Q: What surface does this antibody Fv cover on its target, a Uma2 family endonuclease from a Terriglobia bacterium?

Target, possibly a single domain: MGVATLISLEEYLSTSYRPDRDYLEGEVIERNVGKRKHGYAQAEIATWFGSRKRQLHLQPLTELRLQVTPTRVRIPDLVIARIPIPDEEVFTHPPYLCIEIMSPDDTMANLQDRLDDYLAFGVPNIWVIDPWKFRGWTITPAGWSTTPDQIMRTADNSLAMPLADVLLP

Starting VH and VL: VH: QVQLQQPGAELVKPGASVKLSCKASGYTFDDNDVHWVKQRPGHGLEWIGEIMLKFGMNNYNEKIQKKATLTADKSSSTAFMQLSSLTSEDSAVYYCARDGKDNYMDVWGAGTTVTVSS VL: DILLTQSPAILSVSPGERVSFSCRASQSVGNLLHWYQQRTNGSPRLLIKYASKLHSGIPSRFSGSGSGTDFTLSINSVESEDIANYYCQQSLNFPRTFGSGTKLEIK

This is the structural model for those sequences.
Amino acid sequence: MGVATLISLEEYLSTSYRPDRDYLEGEVIERNVGKRKHGYAQAEIATWFGSRKRQLHLQPLTELRLQVTPTRVRIPDLVIARIPIPDEEVFTHPPYLCIEIMSPDDTMANLQDRLDDYLAFGVPNIWVIDPWKFRGWTITPAGWSTTPDQIMRTADNSLAMPLADVLLP
Amino acid sequence: QVQLQQPGAELVKPGASVKLSCKASGYTFDDNDVHWVKQRPGHGLEWIGEIMLKFGMNNYNEKIQKKATLTADKSSSTAFMQLSSLTSEDSAVYYCARDGKDNYMDVWGAGTTVTVSS
Amino acid sequence: DILLTQSPAILSVSPGERVSFSCRASQSVGNLLHWYQQRTNGSPRLLIKYASKLHSGIPSRFSGSGSGTDFTLSINSVESEDIANYYCQQSLNFPRTFGSGTKLEIK
């Protein structure tokens, strides 16, 4: 194993990566490269929210850095923020909804570590969507809850996104 | 050659439990989920549930109400289904089947015939 | 639960005839509909995935079509080895569900 090169948070925040990377306790962490189903789902979900922006007063964002602790920065697959969007290039407060789209290259340990960061950050709505299994889960401190009718909802019941609208062609 | 090996028969008494095995060979066990399907004589196929081996998560048919418990032993490449509190309604053939990675079942075991009688 | 209704319950045909099996879903399942064959005393065998994609090793006389709620499995020239029950299965929703089956008989 090579020696990991640690960098400061300040150096990380001033650096642009392509593709962008997470920051965990001094380590810069590569994110999985998306497959077609992952990219399809990400684009369709962003469109679903974007086309309802005025109705829902919510803005989808991709590739957005969330500083979830003083030493950890995460990049969710999608962030859904209340309008008006915070005047910050890196969010330091929990957005309304974070969405993680599963990929075959994920491990449960890595996925759960990301979800735990969002929970501790105080994100009120956290979704996991699996475009291969055609499934979704909502994530709370009580754990993973299934969506047997395949409609993703937020805790306040203010919106309902059918998975078929974003996962089927 | 991808195969799922199941014992042919189990004779059990009402109220007992049975643990059915499904031994996989010819592929990397963790790469595919495993489904379990029940077929009573003269009836169609009923999905019991699946184990997502890579994630260690289970999905169950909620109508079966904890009748079945799905586990796996990765070191022996074996999936298990435990059926509890057996009644005559549990007499059936139980298949295990490999998920083809998109929720169709591309390889099936030969099935285990469970007979519940006093 | 998504109900899959297969009709007819029994198809009786002569060798060499074209036969079609119908599966109707109680709500749209897109193309997430798969077909299986089960011979007497055998285990199920995958034939068609994603409504229309022939599974590896399945004879080309089998084909599938449809999307949404209405699906068809076809055999363009029935052979004696095709005597079996045929089941559709949806993979959109939980629980996964199978149709009631159609039995193919040869006259």

A: It covers the target's stretch from W132 to W137, which mixes aromatic and basic side chains, along with M102, M108, W144 and neighboring loops. Numbering runs sequentially along each chain. All structures and binding outcomes here are computed predictions, not experimental measurements.

Q: Each trial builds on the best design so far, the parent. After VH F55->G, how well does the Fv bind?

A: Probably far less well, so the parent stays. In CDR-H2, F55 rests against the target's M102 and M108. The glycine variant has no reliable pose, plausibly because it leaves this hydrophobic patch uncovered and loosens the loop.

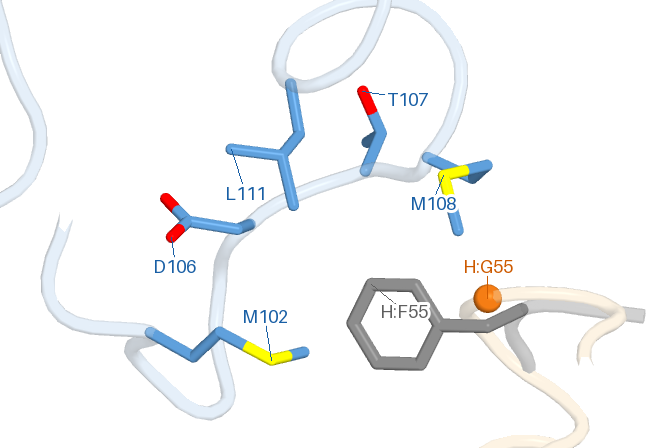
VH F55->G near the target's M102 and M108, with the old side chain gray, the new one orange and target residues blue. Only one of the repeated predictions is pictured each time, with dashes for its possible hydrogen bonds; a bond that most other predictions lack is treated as absent in the text.

Q: Where does VH F55->L with VL G30->S land relative to the parent?

A: Above it in the predictions, and both mutations carry forward. L55 keeps the target's methionines and adds W137, suggesting that leucine fits the patch well. In CDR-L1, S30 meets the target's L168, where glycine had no lasting contact. Either mutation could be responsible.

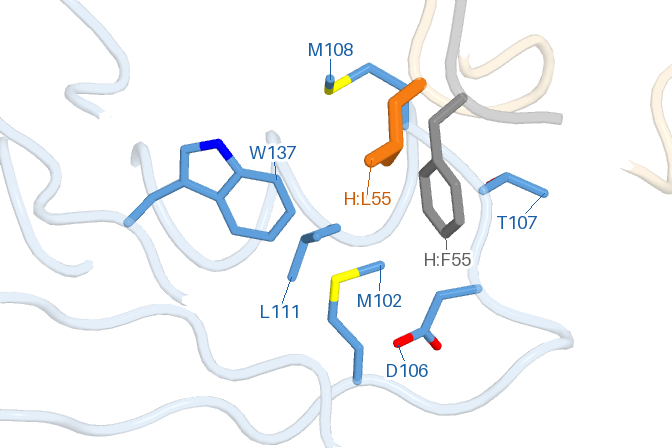
VH F55->L near the target's M102, M108 and W137.

Q: What is the expected outcome of VL L92->R with VL F94->A?

A: Probably greatly diminished binding, so neither is kept. In CDR-L3, L92 lies against the target's F134 and hydrogen-bonds through its backbone to Q150, while F94 lies against R135. The variant cannot be placed with confidence. Adding charge beside an aromatic ring and removing a packing surface could each hurt.

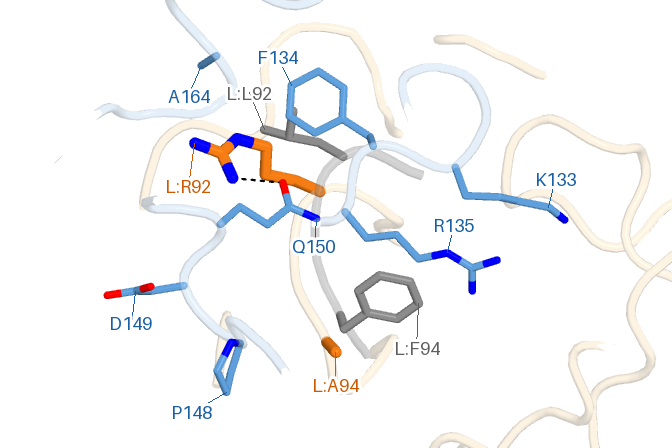
VL L92->R and F94->A near the target's F134, R135 and Q150.

Q: What does VH L55->V with VH D102->K do to affinity?

A: It is predicted to reduce it sharply, and the parent stays. L55 covers the target's hydrophobic patch, and D102 in CDR-H3 forms a salt bridge with the target's K37. No dependable pose emerges. Valine may be too short and lysine may repel K37, but their effects cannot be separated.

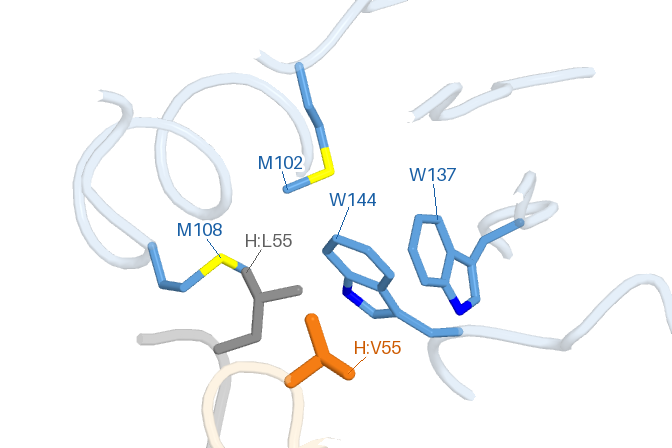
VH L55->V near the target's M102, M108 and W137.

Q: Would swapping the parent for VL F94->E with VL R96->D improve our hit?

A: No, the prediction is a major setback, and both are dropped. F94 contacts the target's R135, and R96, also in CDR-L3, hydrogen-bonds to the backbone of the target's K133. The variant's placement is uncertain. Acids might seem suited to these basic neighbors, but may cost too much to bury here.

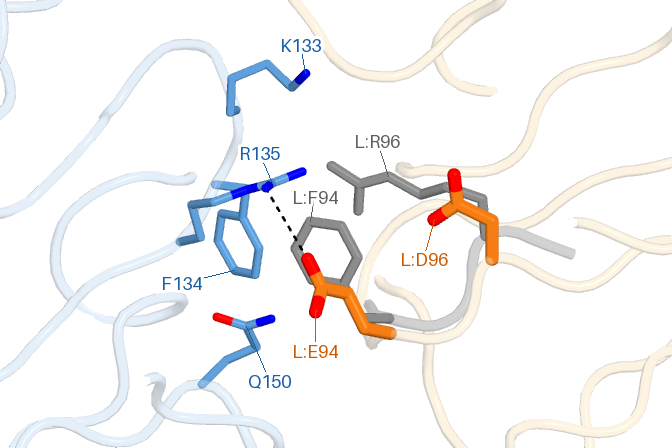
VL F94->E and R96->D near the target's K133 and R135.

Q: What should we expect from VL F94->I alone?

A: Binding is likely impaired, so F94 stays. The ring lies against the target's R135, whereas isoleucine only grazes P148 and Q150. A flat aromatic face seems to fill this space better than a branched aliphatic side chain.

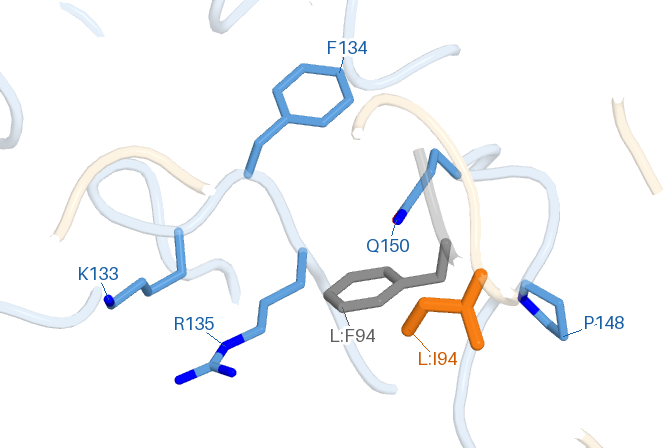
VL F94->I near the target's R135, P148 and Q150.

Q: After VH N103->P, how well does the Fv bind?

A: Probably better, making this the new parent. In CDR-H3, asparagine packs against the target's K133 and hydrogen-bonds to its backbone; proline keeps only the packing. Elsewhere, VH K54 gains a hydrogen bond to the target's P104 backbone, VL N93 meets D149, and VL F94 makes a backbone-to-backbone hydrogen bond with P148. Proline may stiffen the loop in a shape that seats the whole Fv better.

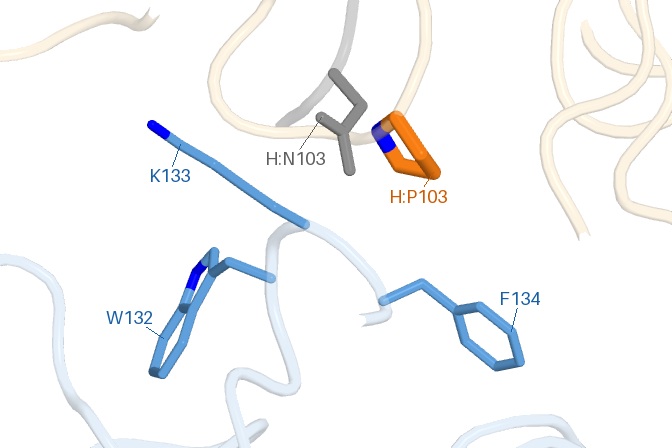
VH N103->P near the target's W132, K133 and F134.

Q: Where does VH D33->R land?

A: Far below the parent, by prediction, so it is dropped. D33 in CDR-H1 forms salt bridges with the target's K133 and R135. With arginine there is no trustworthy pose, presumably because attraction to these basic residues turns into repulsion.

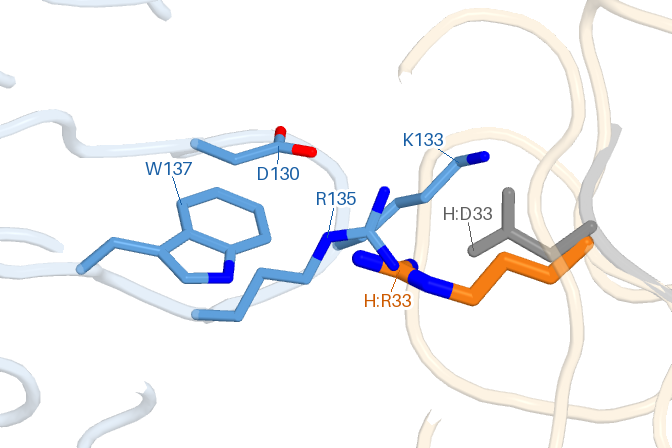
VH D33->R, laid onto the earlier design's pose, near the target's K133 and R135.

Q: What is the expected outcome of VH M52->I?

A: Probably unchanged binding, and M52 stays. This CDR-H2 methionine touches the target's R135 and W137. Isoleucine keeps only R135, while VH K54 gains a hydrogen bond to the target's D106 backbone. Either hydrophobic side chain appears adequate.

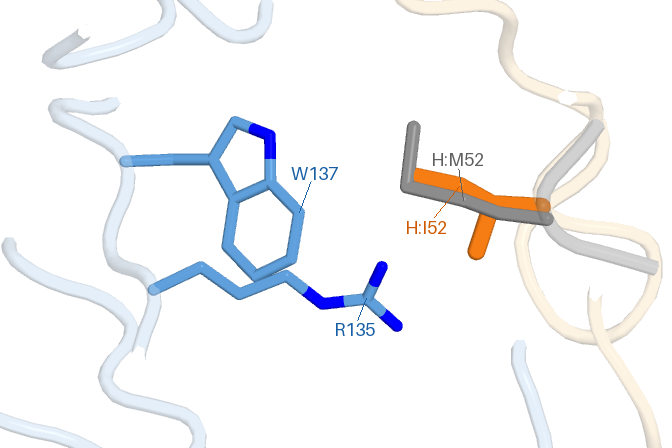
VH M52->I near the target's R135 and W137.

Q: What does VH D99->R with VL F94->W do to affinity?

A: The expected result is a steep drop, so neither is kept. D99 in CDR-H3 packs and pairs its charge with the target's K133, while F94 fits against R135, P148 and Q150. The variant finds no convincing pose. Charge repulsion is a plausible cause, but tryptophan's bulk could contribute too.

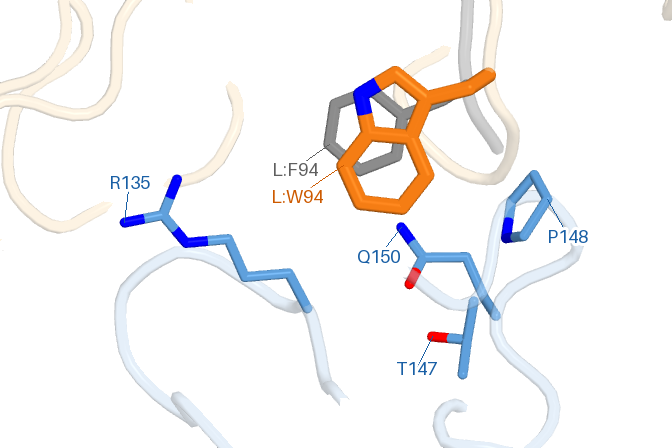
VL F94->W near the target's R135, P148 and Q150.

Q: Would swapping in VL S30->M improve our hit?

A: No, it is a predicted lateral move, and serine stays. S30 now only brushes the target's L168. Methionine reaches F134, A164 and P169, VL N31 meets P169, and VH K54 bonds to the D106 backbone. However, VH L55 loses the target's M102 and VL L32 loses L168, so gains and losses may cancel.

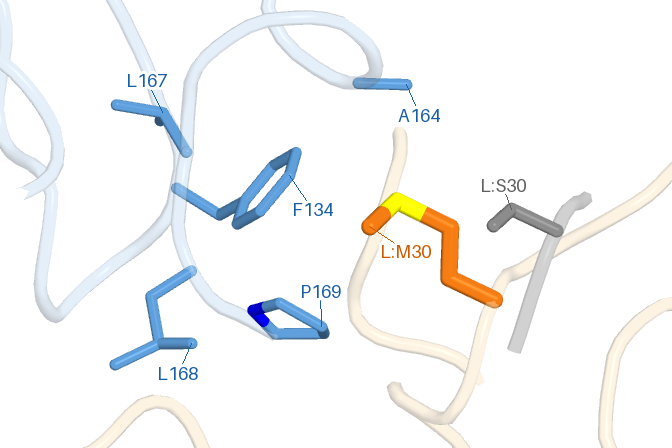
VL S30->M near the target's F134, A164, L168 and P169.

Q: What should we expect from VL F94->Y?

A: Likely comparable binding, so the parent stands. Tyrosine gives up phenylalanine's contact with the target's R135, but keeps the packing on P148 and Q150 and the backbone bond to P148. Given the isoleucine result, the ring seems to matter more than touching R135.

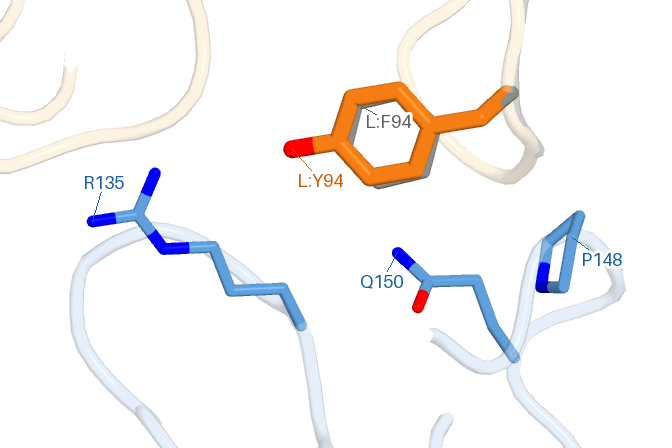
VL F94->Y near the target's R135, P148 and Q150.

Q: After VH K54->G, how well does the Fv bind?

A: Probably less well, so lysine stays. K54 in CDR-H2 hydrogen-bonds to the target's P104 backbone. Glycine merely skims M108, and neighboring VH L55 loses the target's M102. The lysine may anchor the loop over the hydrophobic patch.

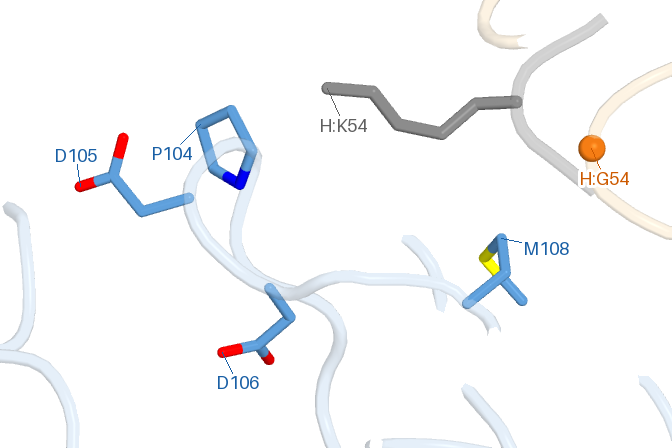
VH K54->G near the target's P104 and M108.

Q: Where does VL R96->W land?

A: Above the parent in the predictions, and it carries forward. Arginine by now only lightly touches the target's K133, F134 and Q150, and tryptophan just grazes R135. Meanwhile VH D33 loses its salt bridge to R135, and VH M52 its packing there. These contacts do not explain the gain, though removing positive charge near a basic surface may help.

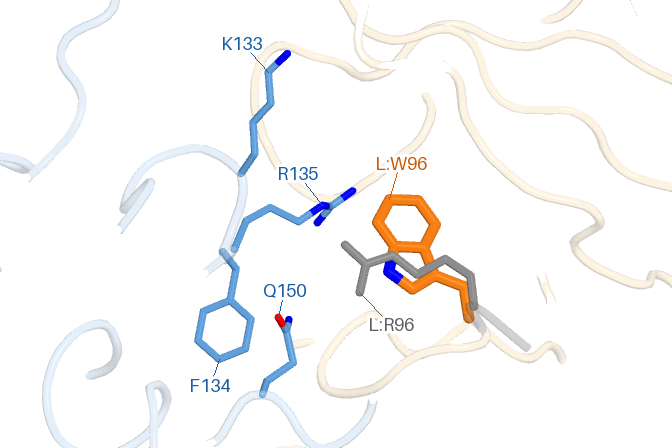
VL R96->W near the target's K133, F134, R135 and Q150.

Q: What is the expected outcome of VL Y50->S?

A: Probably unchanged binding, and tyrosine stays. In CDR-L2, it makes only glancing contact with the target's K37 and W132, and serine makes none that lasts. This ring apparently contributes little.

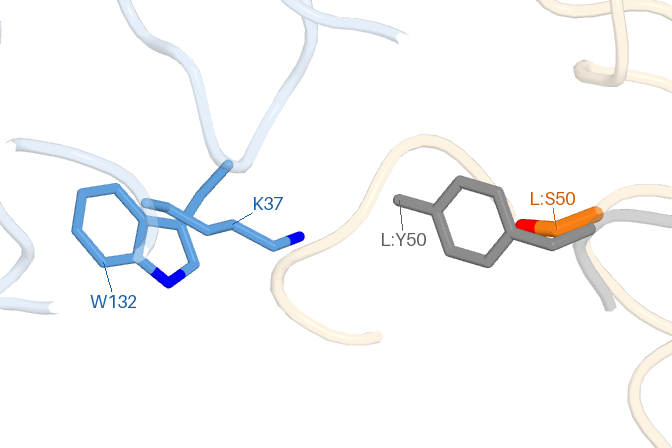
VL Y50->S near the target's K37 and W132.

Q: What does VH M57->L do to affinity?

A: It is predicted to leave it about the same, so methionine stays. Both side chains pack from CDR-H2 against the target's W137 and W144, which seem to accept either medium-sized hydrophobic residue.

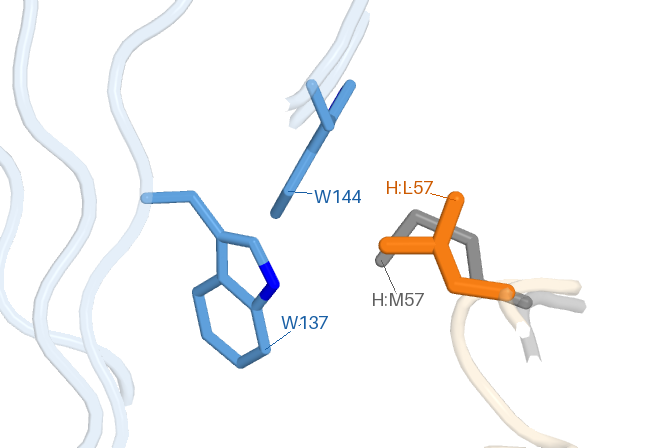
VH M57->L near the target's W137 and W144.

Q: Which design is best overall?

A: The one combining VH F55->L, VH N103->P, VL G30->S and VL R96->W. It is predicted to bind far better than the start, with a confidently modelled interface.

Final VH and VL: VH: QVQLQQPGAELVKPGASVKLSCKASGYTFDDNDVHWVKQRPGHGLEWIGEIMLKLGMNNYNEKIQKKATLTADKSSSTAFMQLSSLTSEDSAVYYCARDGKDPYMDVWGAGTTVTVSS VL: DILLTQSPAILSVSPGERVSFSCRASQSVSNLLHWYQQRTNGSPRLLIKYASKLHSGIPSRFSGSGSGTDFTLSINSVESEDIANYYCQQSLNFPWTFGSGTKLEIK

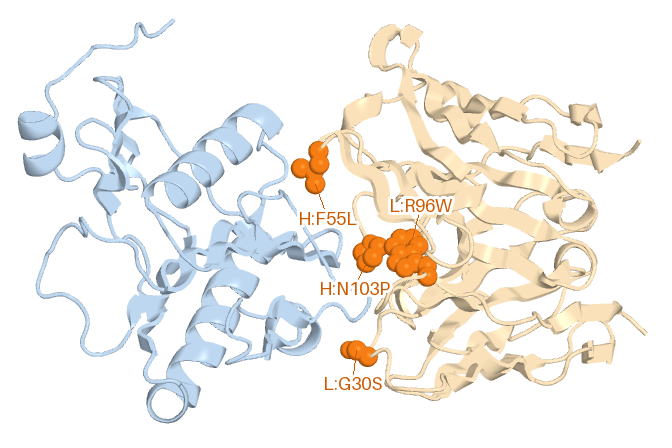
The whole final complex, with the target pale blue, the binder pale orange and side chains that differ from the start as orange spheres.

Q: What does this target want from a binder?

A: The predictions favor acids facing its basic residues: VH D33 and D99 at K133, VH E50 at R135, and VH D102 at K37. The evidence is clearest for D33, since D99 and D102 change only alongside other mutations and E50 is untested.

They favor hydrophobic cover over the target's M102, M108, W137 and W144, with leucine at VH 55, methionine or leucine at VH 57, and VH K54 bonding to the adjacent backbone. Around the target's F134, the model places VH P103 and VL L32 and L92. VL 94 does best with phenylalanine or tyrosine against the target's P148 and Q150, and VL 96 with tryptophan, for less clear reasons.

They argue against basic replacements for the VH acids, glycine at VH 54 or 55, isoleucine at VL 94, and acids together at VL 94 and 96. Extra contacts alone, as with methionine at VL 30, need not improve predicted binding.